Mutating a minibinder against a flavin reductase like domain-containing protein

The target is a flavin reductase like domain-containing protein, with this sequence: MSQFATGVTVITTIDDQGEPHAMTANSFTSVCLDPPTVLVCVGHSTHTFGFLEKVGRFGVNILGQDQEAVGAYFALRPEAREGGVDYSYSVSGNGLPVLENSMVFMSCEVIGAHVYGDHTVYLGEVKEVRQNEHAVKPLMFFRSRWYHPDGG

The starting minibinder is: HHGDEDGELTISELIEIYEAQVELMRLQYEIKKENPSSSESSNKLAKQFLLAMLELYYYFFEELLEEADDEDAEDILEQMDVIEDFMEEVASN

A model of the two together, with the target as the first chain:
């Protein structure tokens, strides 16, 4: 839940079988440039937490404006994901799923994991950046999440 | 109406937050320029990362522009110009 405009990100990793796993998050932030480092917060109740603890690497996919359905789909718990969503992925140089048509993909290796309450803060060192060749405006959550049509 | 009124930021407050983030990126860039890595691939990666983040913040400001009053809109357009100039500087080095 964000009080200001943020990009919508999908965190990708692989499961115990080497299959793609994805979760929508808006806890992404950049940390520093040297080396390029990012931060994500992952709740202990998510499947993503278990896979990150084993795999130690993740992809950050900043979604484009036309990927609202993808963002909404991966925001659901895996058990609640019905009917699928139209998306495609490729594989990065170190085996991470890359969501196609996103604004930006970043391949990250976990270099720090810090437990706080029921979340772990993962520090990821960026090893690869893929920016979309076409000008793609990011998908953003802003103010529409705060609209509550109680009377509607 | 919103159920979380005291959590809502104004456009002006959002401008200040995004401005601070871009200024932090500028500081990090200037430090990197003075202390580059000996690895050419590491320097290239940092450049790619910075350009991607700057582009993201450019669009964050553009989104605010759609809802800004005239005074805030002027500030936003100035920051978008700052980001564009910064991106050009980064790309040329």
């Amino acid at each position: 839940m964000s009080q200001f405009a943020t990009g919508v990100t999908v965190i990708t990793t692989i499961d115990d079988q080497g299959e793609p796993h994805a979760m929508t998050a808006n806890s992404f932030t950049s940390v520093c440039l040297d080396p390029p480092t990012v931060l994500v917060c992952v709740g202990h109740s998510t499947h993503t937490f278990g896979f990150l603890e084993k795999v130690g690497r993740f992809g950050v996919n900043i979604l484009g404006q036309d990927q609202e359905a993808v963002g909404a789909y991966f925001a659901l718990r895996p058990e609640a994901r019905e009917g699928g969503v139209d998306y495609s992925y490729s594989v990065s140089g170190n085996g991470l799923p890359v969501l196609e048509n996103s604004m930006v993909f970043m391949s990250c290796e976990v270099i720090g994991a810090h437990v706080y309450g029921d979340h772990t803060v993962y520090l990821g060192e960026v090893k690869e950046v893929r920016q979309n060749e076409h000008a793609v405006k990011p998908l953003m959550f802003f103010r529409s999440r705060w609209y509550h049509p109680d009377g509607g | 109406h919103h159920g979380d009124e005291d959590g809502e930021l104004t456009i002006s407050e959002l401008i200040e937050i995004y401005e601070a983030q871009v200024e932090l990126m500028r500081l990090q860039y200037e430090i990197k320029k003075e202390n580059p890595s000996s690895s050419e691939s590491s320097n290239k990666l940092a450049k790619q990362f910075l350009l991607a983040m700057l582009e993201l913040y450019y669009y964050f400001f553009e989104e605010l522009l759609e809802e800004a009053d005239d005074e805030d809109a002027e500030d936003i357009l100035e920051q978008m110009d700052v980001i564009e100039d910064f991106m050009e500087e980064v790309a040329s080095n």

All structures and binding effects here are computed, and none has been measured.

1. The first variant makes three binder mutations: T10S, Y18W and M53R. Thr10, in a loop, grazes the target's Arg143, and Tyr18 in helix 1 hydrogen-bonds to the backbone of target Ala5. Met53 in helix 2 lies against the target's Phe28, Ser30 and Met106. The variant comes out behind in the prediction and is dropped. Ser10 has no steady contact, Trp18 touches Ala5 without the hydrogen bond, and Arg53 bonds to Ser30 but leaves Phe28 and Met106. A charge probably suits that greasy patch poorly, though the other mutations may share the cost.

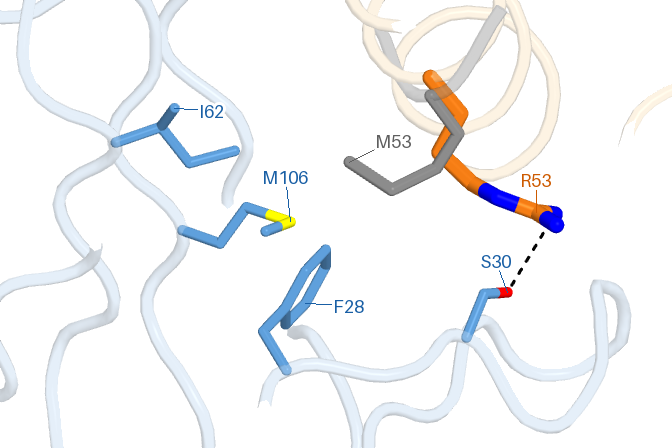
M53R beside target Phe28, Ser30 and Met106, with the old side chain in gray, the new one in orange and target residues in blue. In every panel, a dashed line is a polar contact in that particular model; only those that persist from model to model count as bonds in the text.

2. M25L changes a helix 1 residue that has no steady contact with the target. The prediction is essentially unchanged, so the starting sequence remains the working design. Leu25 only brushes the target's Ser30 and Leu33, probably too lightly to matter.

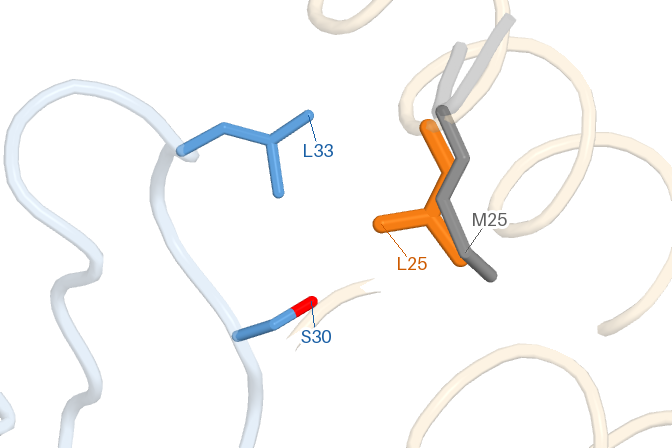
M25L with target Ser30 and Leu33.

3. Q48N, L50P and E55R all fall in helix 2. Gln48 rests on target Val129 and Leu50 on target Leu33, while Glu55 touches target Met103 and hydrogen-bonds to Gln131. This is a poorer predicted binder, and it is set aside. Arg55 keeps those contacts and adds a bond to the backbone of target Asn132, but the shorter Asn48 hardly reaches Val129. Pro50 still meets Leu33, yet it is a plausible culprit, since proline lacks the backbone NH that a helix needs.

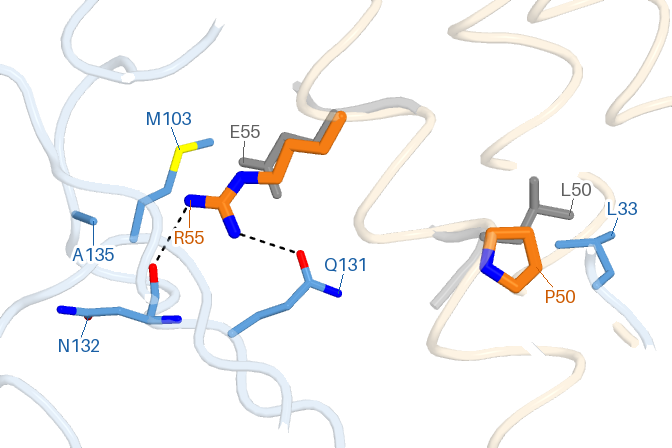
E55R and L50P with target Leu33, Met103, Gln131 and Asn132.

4. Next come Y18K, F49N and E67D. Tyr18 holds the target's Ala5, and Glu67 in helix 2 skims target Phe142. Phe49, in the same helix, nestles among the target's Ser30, Pro36, Val38, Met106 and Val126. The predicted loss is large, and the variant is discarded. The model cannot place the binder with confidence, so there are no new contacts to read. Replacing a ring in a hydrophobic pocket with a small polar amide is a likely cause, although F49N is not tested alone.

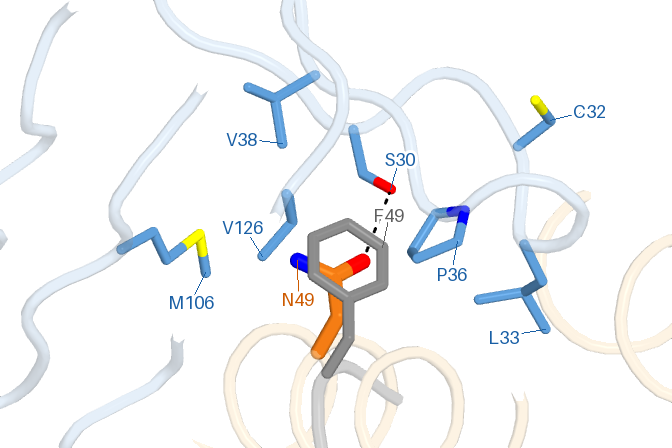
F49N with target Ser30, Pro36, Val38, Met106 and Val126.

5. This variant combines L14I, A46Y and E67Y. Leu14 in helix 1 touches the target's Phe4 and Phe142, Ala46 in helix 2 touches target Leu33, and Glu67 sits at the edge of Phe142. The modelled interface improves, and this becomes the working design. Ile14 keeps only Phe142, Tyr46 stays on Leu33, and Tyr67 now lies against Phe142. An aromatic ring should partner that phenylalanine better than a carboxylate does, but the gain belongs to the three mutations together.

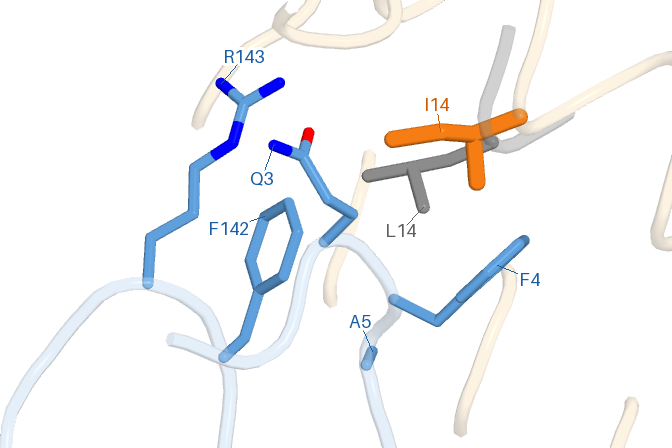
L14I with target Phe4, Phe142 and their neighbours.

6. E63V alters a helix 2 glutamate that leans on the target's Ala5 and Met140. The variant ranks higher and is carried forward. Val63 keeps both contacts and adds target Phe142 and Tyr147. These surroundings are largely nonpolar, so a compact hydrophobic side chain probably fits without the cost of burying a charge. The predicted gain comes even though binder Glu62 loses its salt bridge to target Lys137.

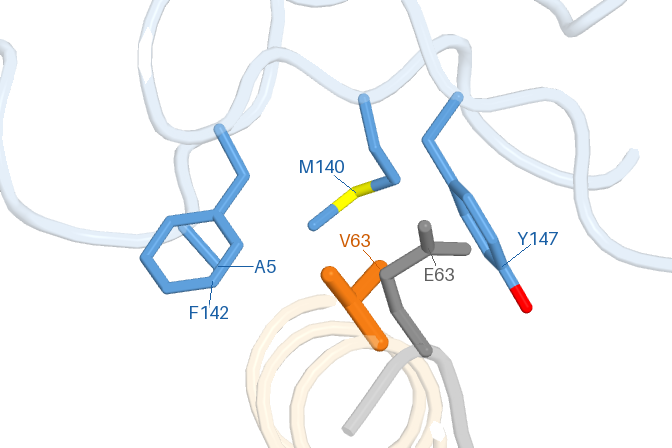
E63V with target Ala5, Met140, Phe142 and Tyr147.

7. M53Q changes only the methionine that lies against the target's Phe28, Ser30 and Met106. The result is a predicted loss, so Met53 stays. Gln53 loses Phe28 and makes only glancing contact with target Ser30, Leu33 and Met106. Glutamine is close to methionine in size, which points to polarity as the problem. The arginine in variant 1 fits the same reading.

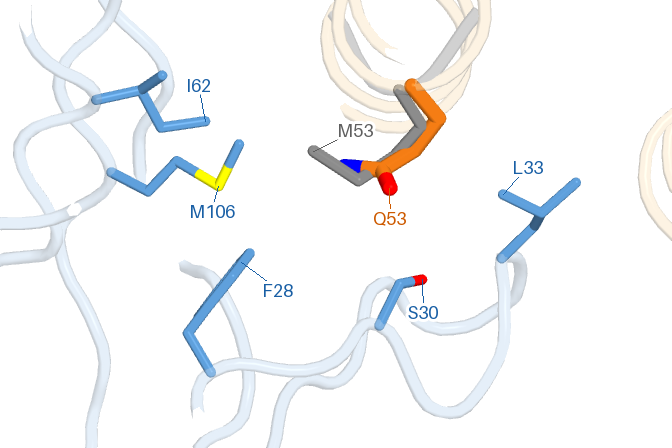
M53Q with target Phe28, Ser30, Leu33 and Met106.

8. L45D, L56W and L64W replace three leucines in helix 2. Leu45 lies along the target strand from Val126 to Val129, Leu56 meets target Ile62, Met103 and Pro138, and Leu64 touches target Phe142. The variant falls far behind in the prediction and is not kept. No reliable binding arrangement emerges. Asp45 would put a charge near the target's Glu128, and either tryptophan could be too bulky, but these possibilities cannot be separated.

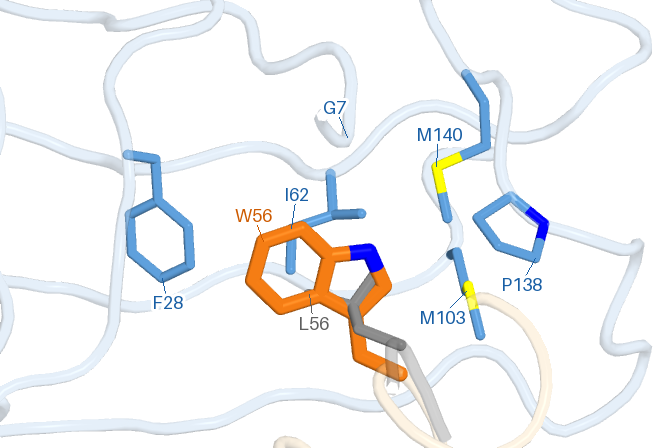
L56W with target Ile62, Met103, Pro138 and nearby residues.

9. L45M, Y46L and E66D are also in helix 2. Leu45 covers the target's Val126 to Val129, Tyr46 sits on target Leu33, and Glu66 just reaches target Tyr147. The modelled interface deteriorates, and the working design stands. Met45 covers the same strand, Leu46 touches Leu33 and target Asp34, and Asp66 hydrogen-bonds to Tyr147. These contacts do not explain the result, though small losses elsewhere, such as binder Phe49 leaving target Ser30, may contribute.

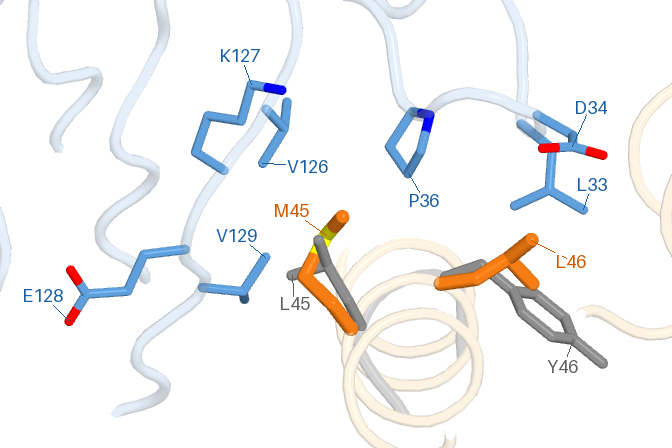
L45M and Y46L with target Leu33, Asp34 and the strand from Val126 to Val129.

10. The next set is L9A, Y18F and F60Y. Leu9, in a loop, touches target Phe4 and makes a backbone hydrogen bond to target Arg143. Tyr18 also touches Phe4 and bonds to the backbone of target Ala5, while Phe60 in helix 2 meets the target's Ala5, Thr6 and Met140. The variant ranks lower and is dropped. Ala9 keeps its backbone bond but loses Phe4. Phe18, lacking the hydroxyl, loses the Ala5 bond and leaves Phe4 too. Tyr60 gains a bond to the backbone of target Gly7, which may be too little to offset the looser hold on Phe4 and Ala5.

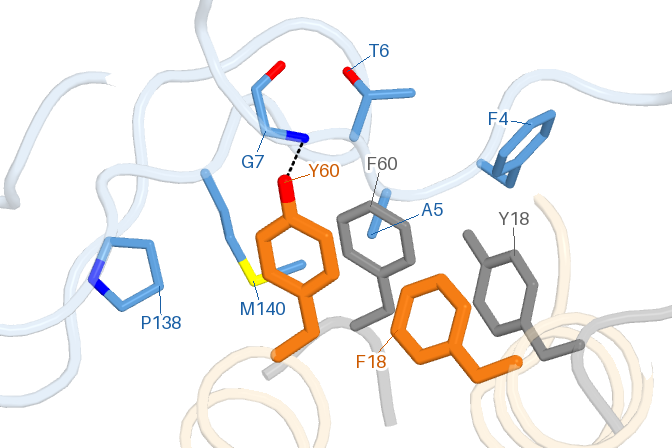
F60Y and Y18F with target Phe4, Ala5, Thr6, Gly7 and Met140.

11. L45M is now paired with Y59W. Leu45 runs along the target's Val126 to Val129, and Tyr59 in helix 2 contacts target Lys137, Pro138 and Pro149. The pair makes a poorer predicted binder, so neither is kept. Met45 loses Val126, and Trp59 trades Pro149 for target Met140. Both variants with Met45 rank lower, hinting that branched leucine fits this strand better, but neither isolates that mutation.

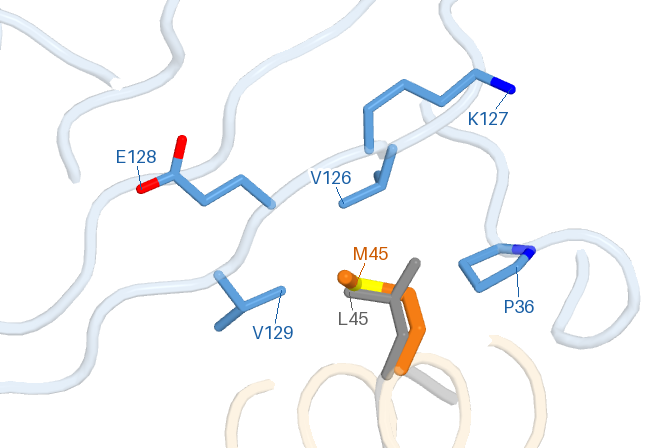
L45M with target Pro36 and the strand from Val126 to Val129.

12. A52V and F60S enlarge one helix 2 side chain and shrink another. Ala52 touches target Val104, and Phe60 lies against the target's Ala5, Thr6 and Met140. This variant comes out ahead in the prediction and becomes the working design. Val52 stays on Val104, perhaps filling the space more fully. Ser60 gives up Thr6 and Met140 but hydrogen-bonds to the backbone of Ala5, so a small polar group may suit this spot beside the target's main chain. Either mutation could account for the gain.

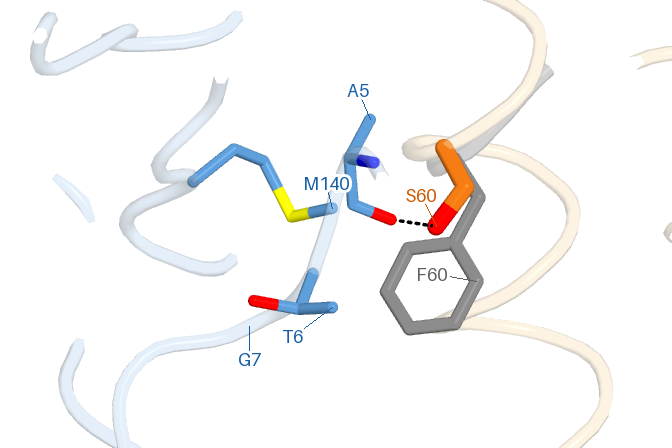
F60S with target Ala5, Thr6, Gly7 and Met140.

13. Q28E, Y46I and Y58F come next. Gln28 in helix 1 hydrogen-bonds to the backbone of target Leu33, Tyr46 leans on that same leucine, and Tyr58 in helix 2 has no lasting target contact. The ranking hardly moves, and the working design is retained. Glu28 keeps the bond in the model and adds target Cys32, Ile46 touches the target's Leu33, Asp34 and Pro36, and Phe58 stays off the interface. Position 46 apparently does not require an aromatic ring.

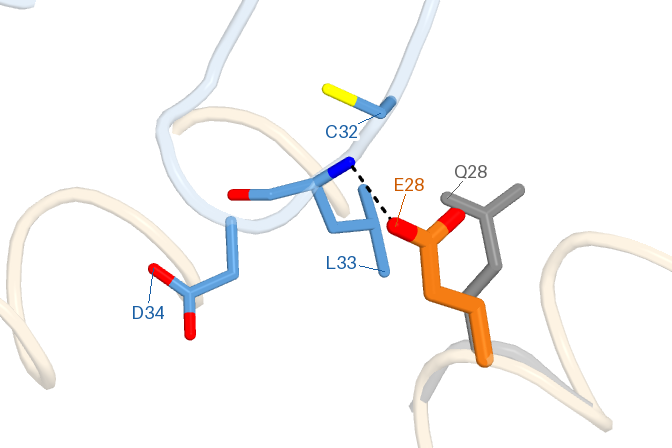
Q28E with target Cys32, Leu33 and Asp34.

14. L56F and Y59N sit about a turn apart on helix 2. Leu56 meets the target's Ile62 and Pro138, and Tyr59 now spreads over target Lys137, Pro138, Met140 and Pro149. The modelled interface deteriorates sharply, and both mutations are discarded. Phe56 adds target Gly7, while Asn59 keeps only Pro138. The binder also shifts, and its loop loses backbone hydrogen bonds to target Gln3 and Arg143. A larger residue at 56 may wedge the surfaces apart, which would fit variant 8, but losing the broad tyrosine ring could matter as much.

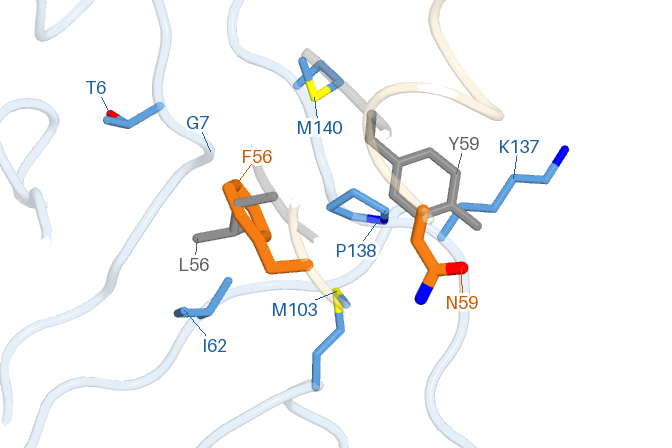
L56F and Y59N with target Gly7, Ile62, Lys137, Pro138 and Met140.

15. E19A removes a helix 1 glutamate that makes no steady contact with the target. Predicted binding stays about level, and Glu19 is kept. Ala19 is equally out of reach, which probably explains the lack of effect.

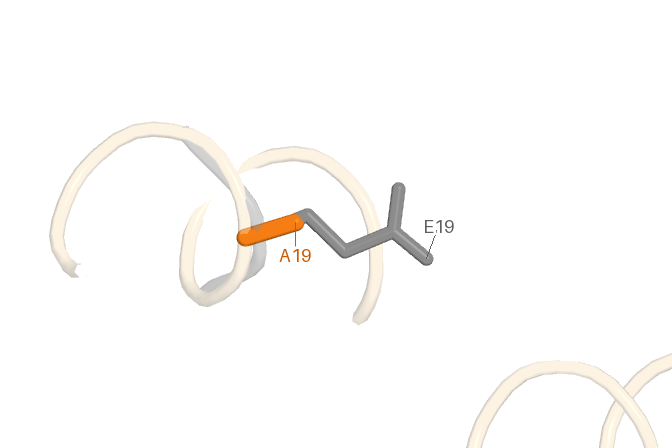
E19A, with no target residue close enough to be drawn.

The best design is variant 12, which carries L14I, A46Y, A52V, F60S, E63V and E67Y. It is a far better predicted binder than the start, and its interface is modelled with confidence.

Its sequence is: HHGDEDGELTISEIIEIYEAQVELMRLQYEIKKENPSSSESSNKLYKQFLLVMLELYYYSFEVLLEYADDEDAEDILEQMDVIEDFMEEVASN

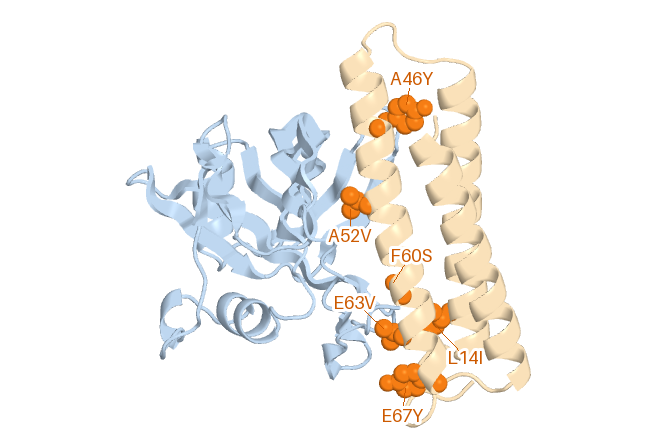
The final complex, with the target in pale blue, the binder in pale orange and the side chains that differ from the start as orange spheres.

Against this target, the predictions favor a mostly hydrophobic face on the binder's helix 2. Phe49 fills the pocket around target Val38 and Met106, and a nonpolar Met53 covers target Phe28. Leu45 follows the target's Val126 to Val129, Leu56 fits by target Ile62 and Pro138, and the ring of Tyr59 spans target Lys137, Pro138 and Pro149. Near the target's Phe142 and Tyr147, the clearest single preference is for valine over glutamate at binder position 63, with Leu64 and Tyr67 alongside.

The favored design also holds the target's Gln3 to Ala5 segment through its loop backbone, the side chain of Leu9 and the hydroxyls of Tyr18 and Ser60. Conservative changes at binder positions 25, 28 and 58 appear tolerated, as does alanine at 19.

The predictions argue most directly against a polar side chain at binder position 53. On weaker evidence, from mutations made in groups, they also disfavor small polar residues at 45, 49 or 59, large aromatics at 56, proline within helix 2 and replacing Tyr18.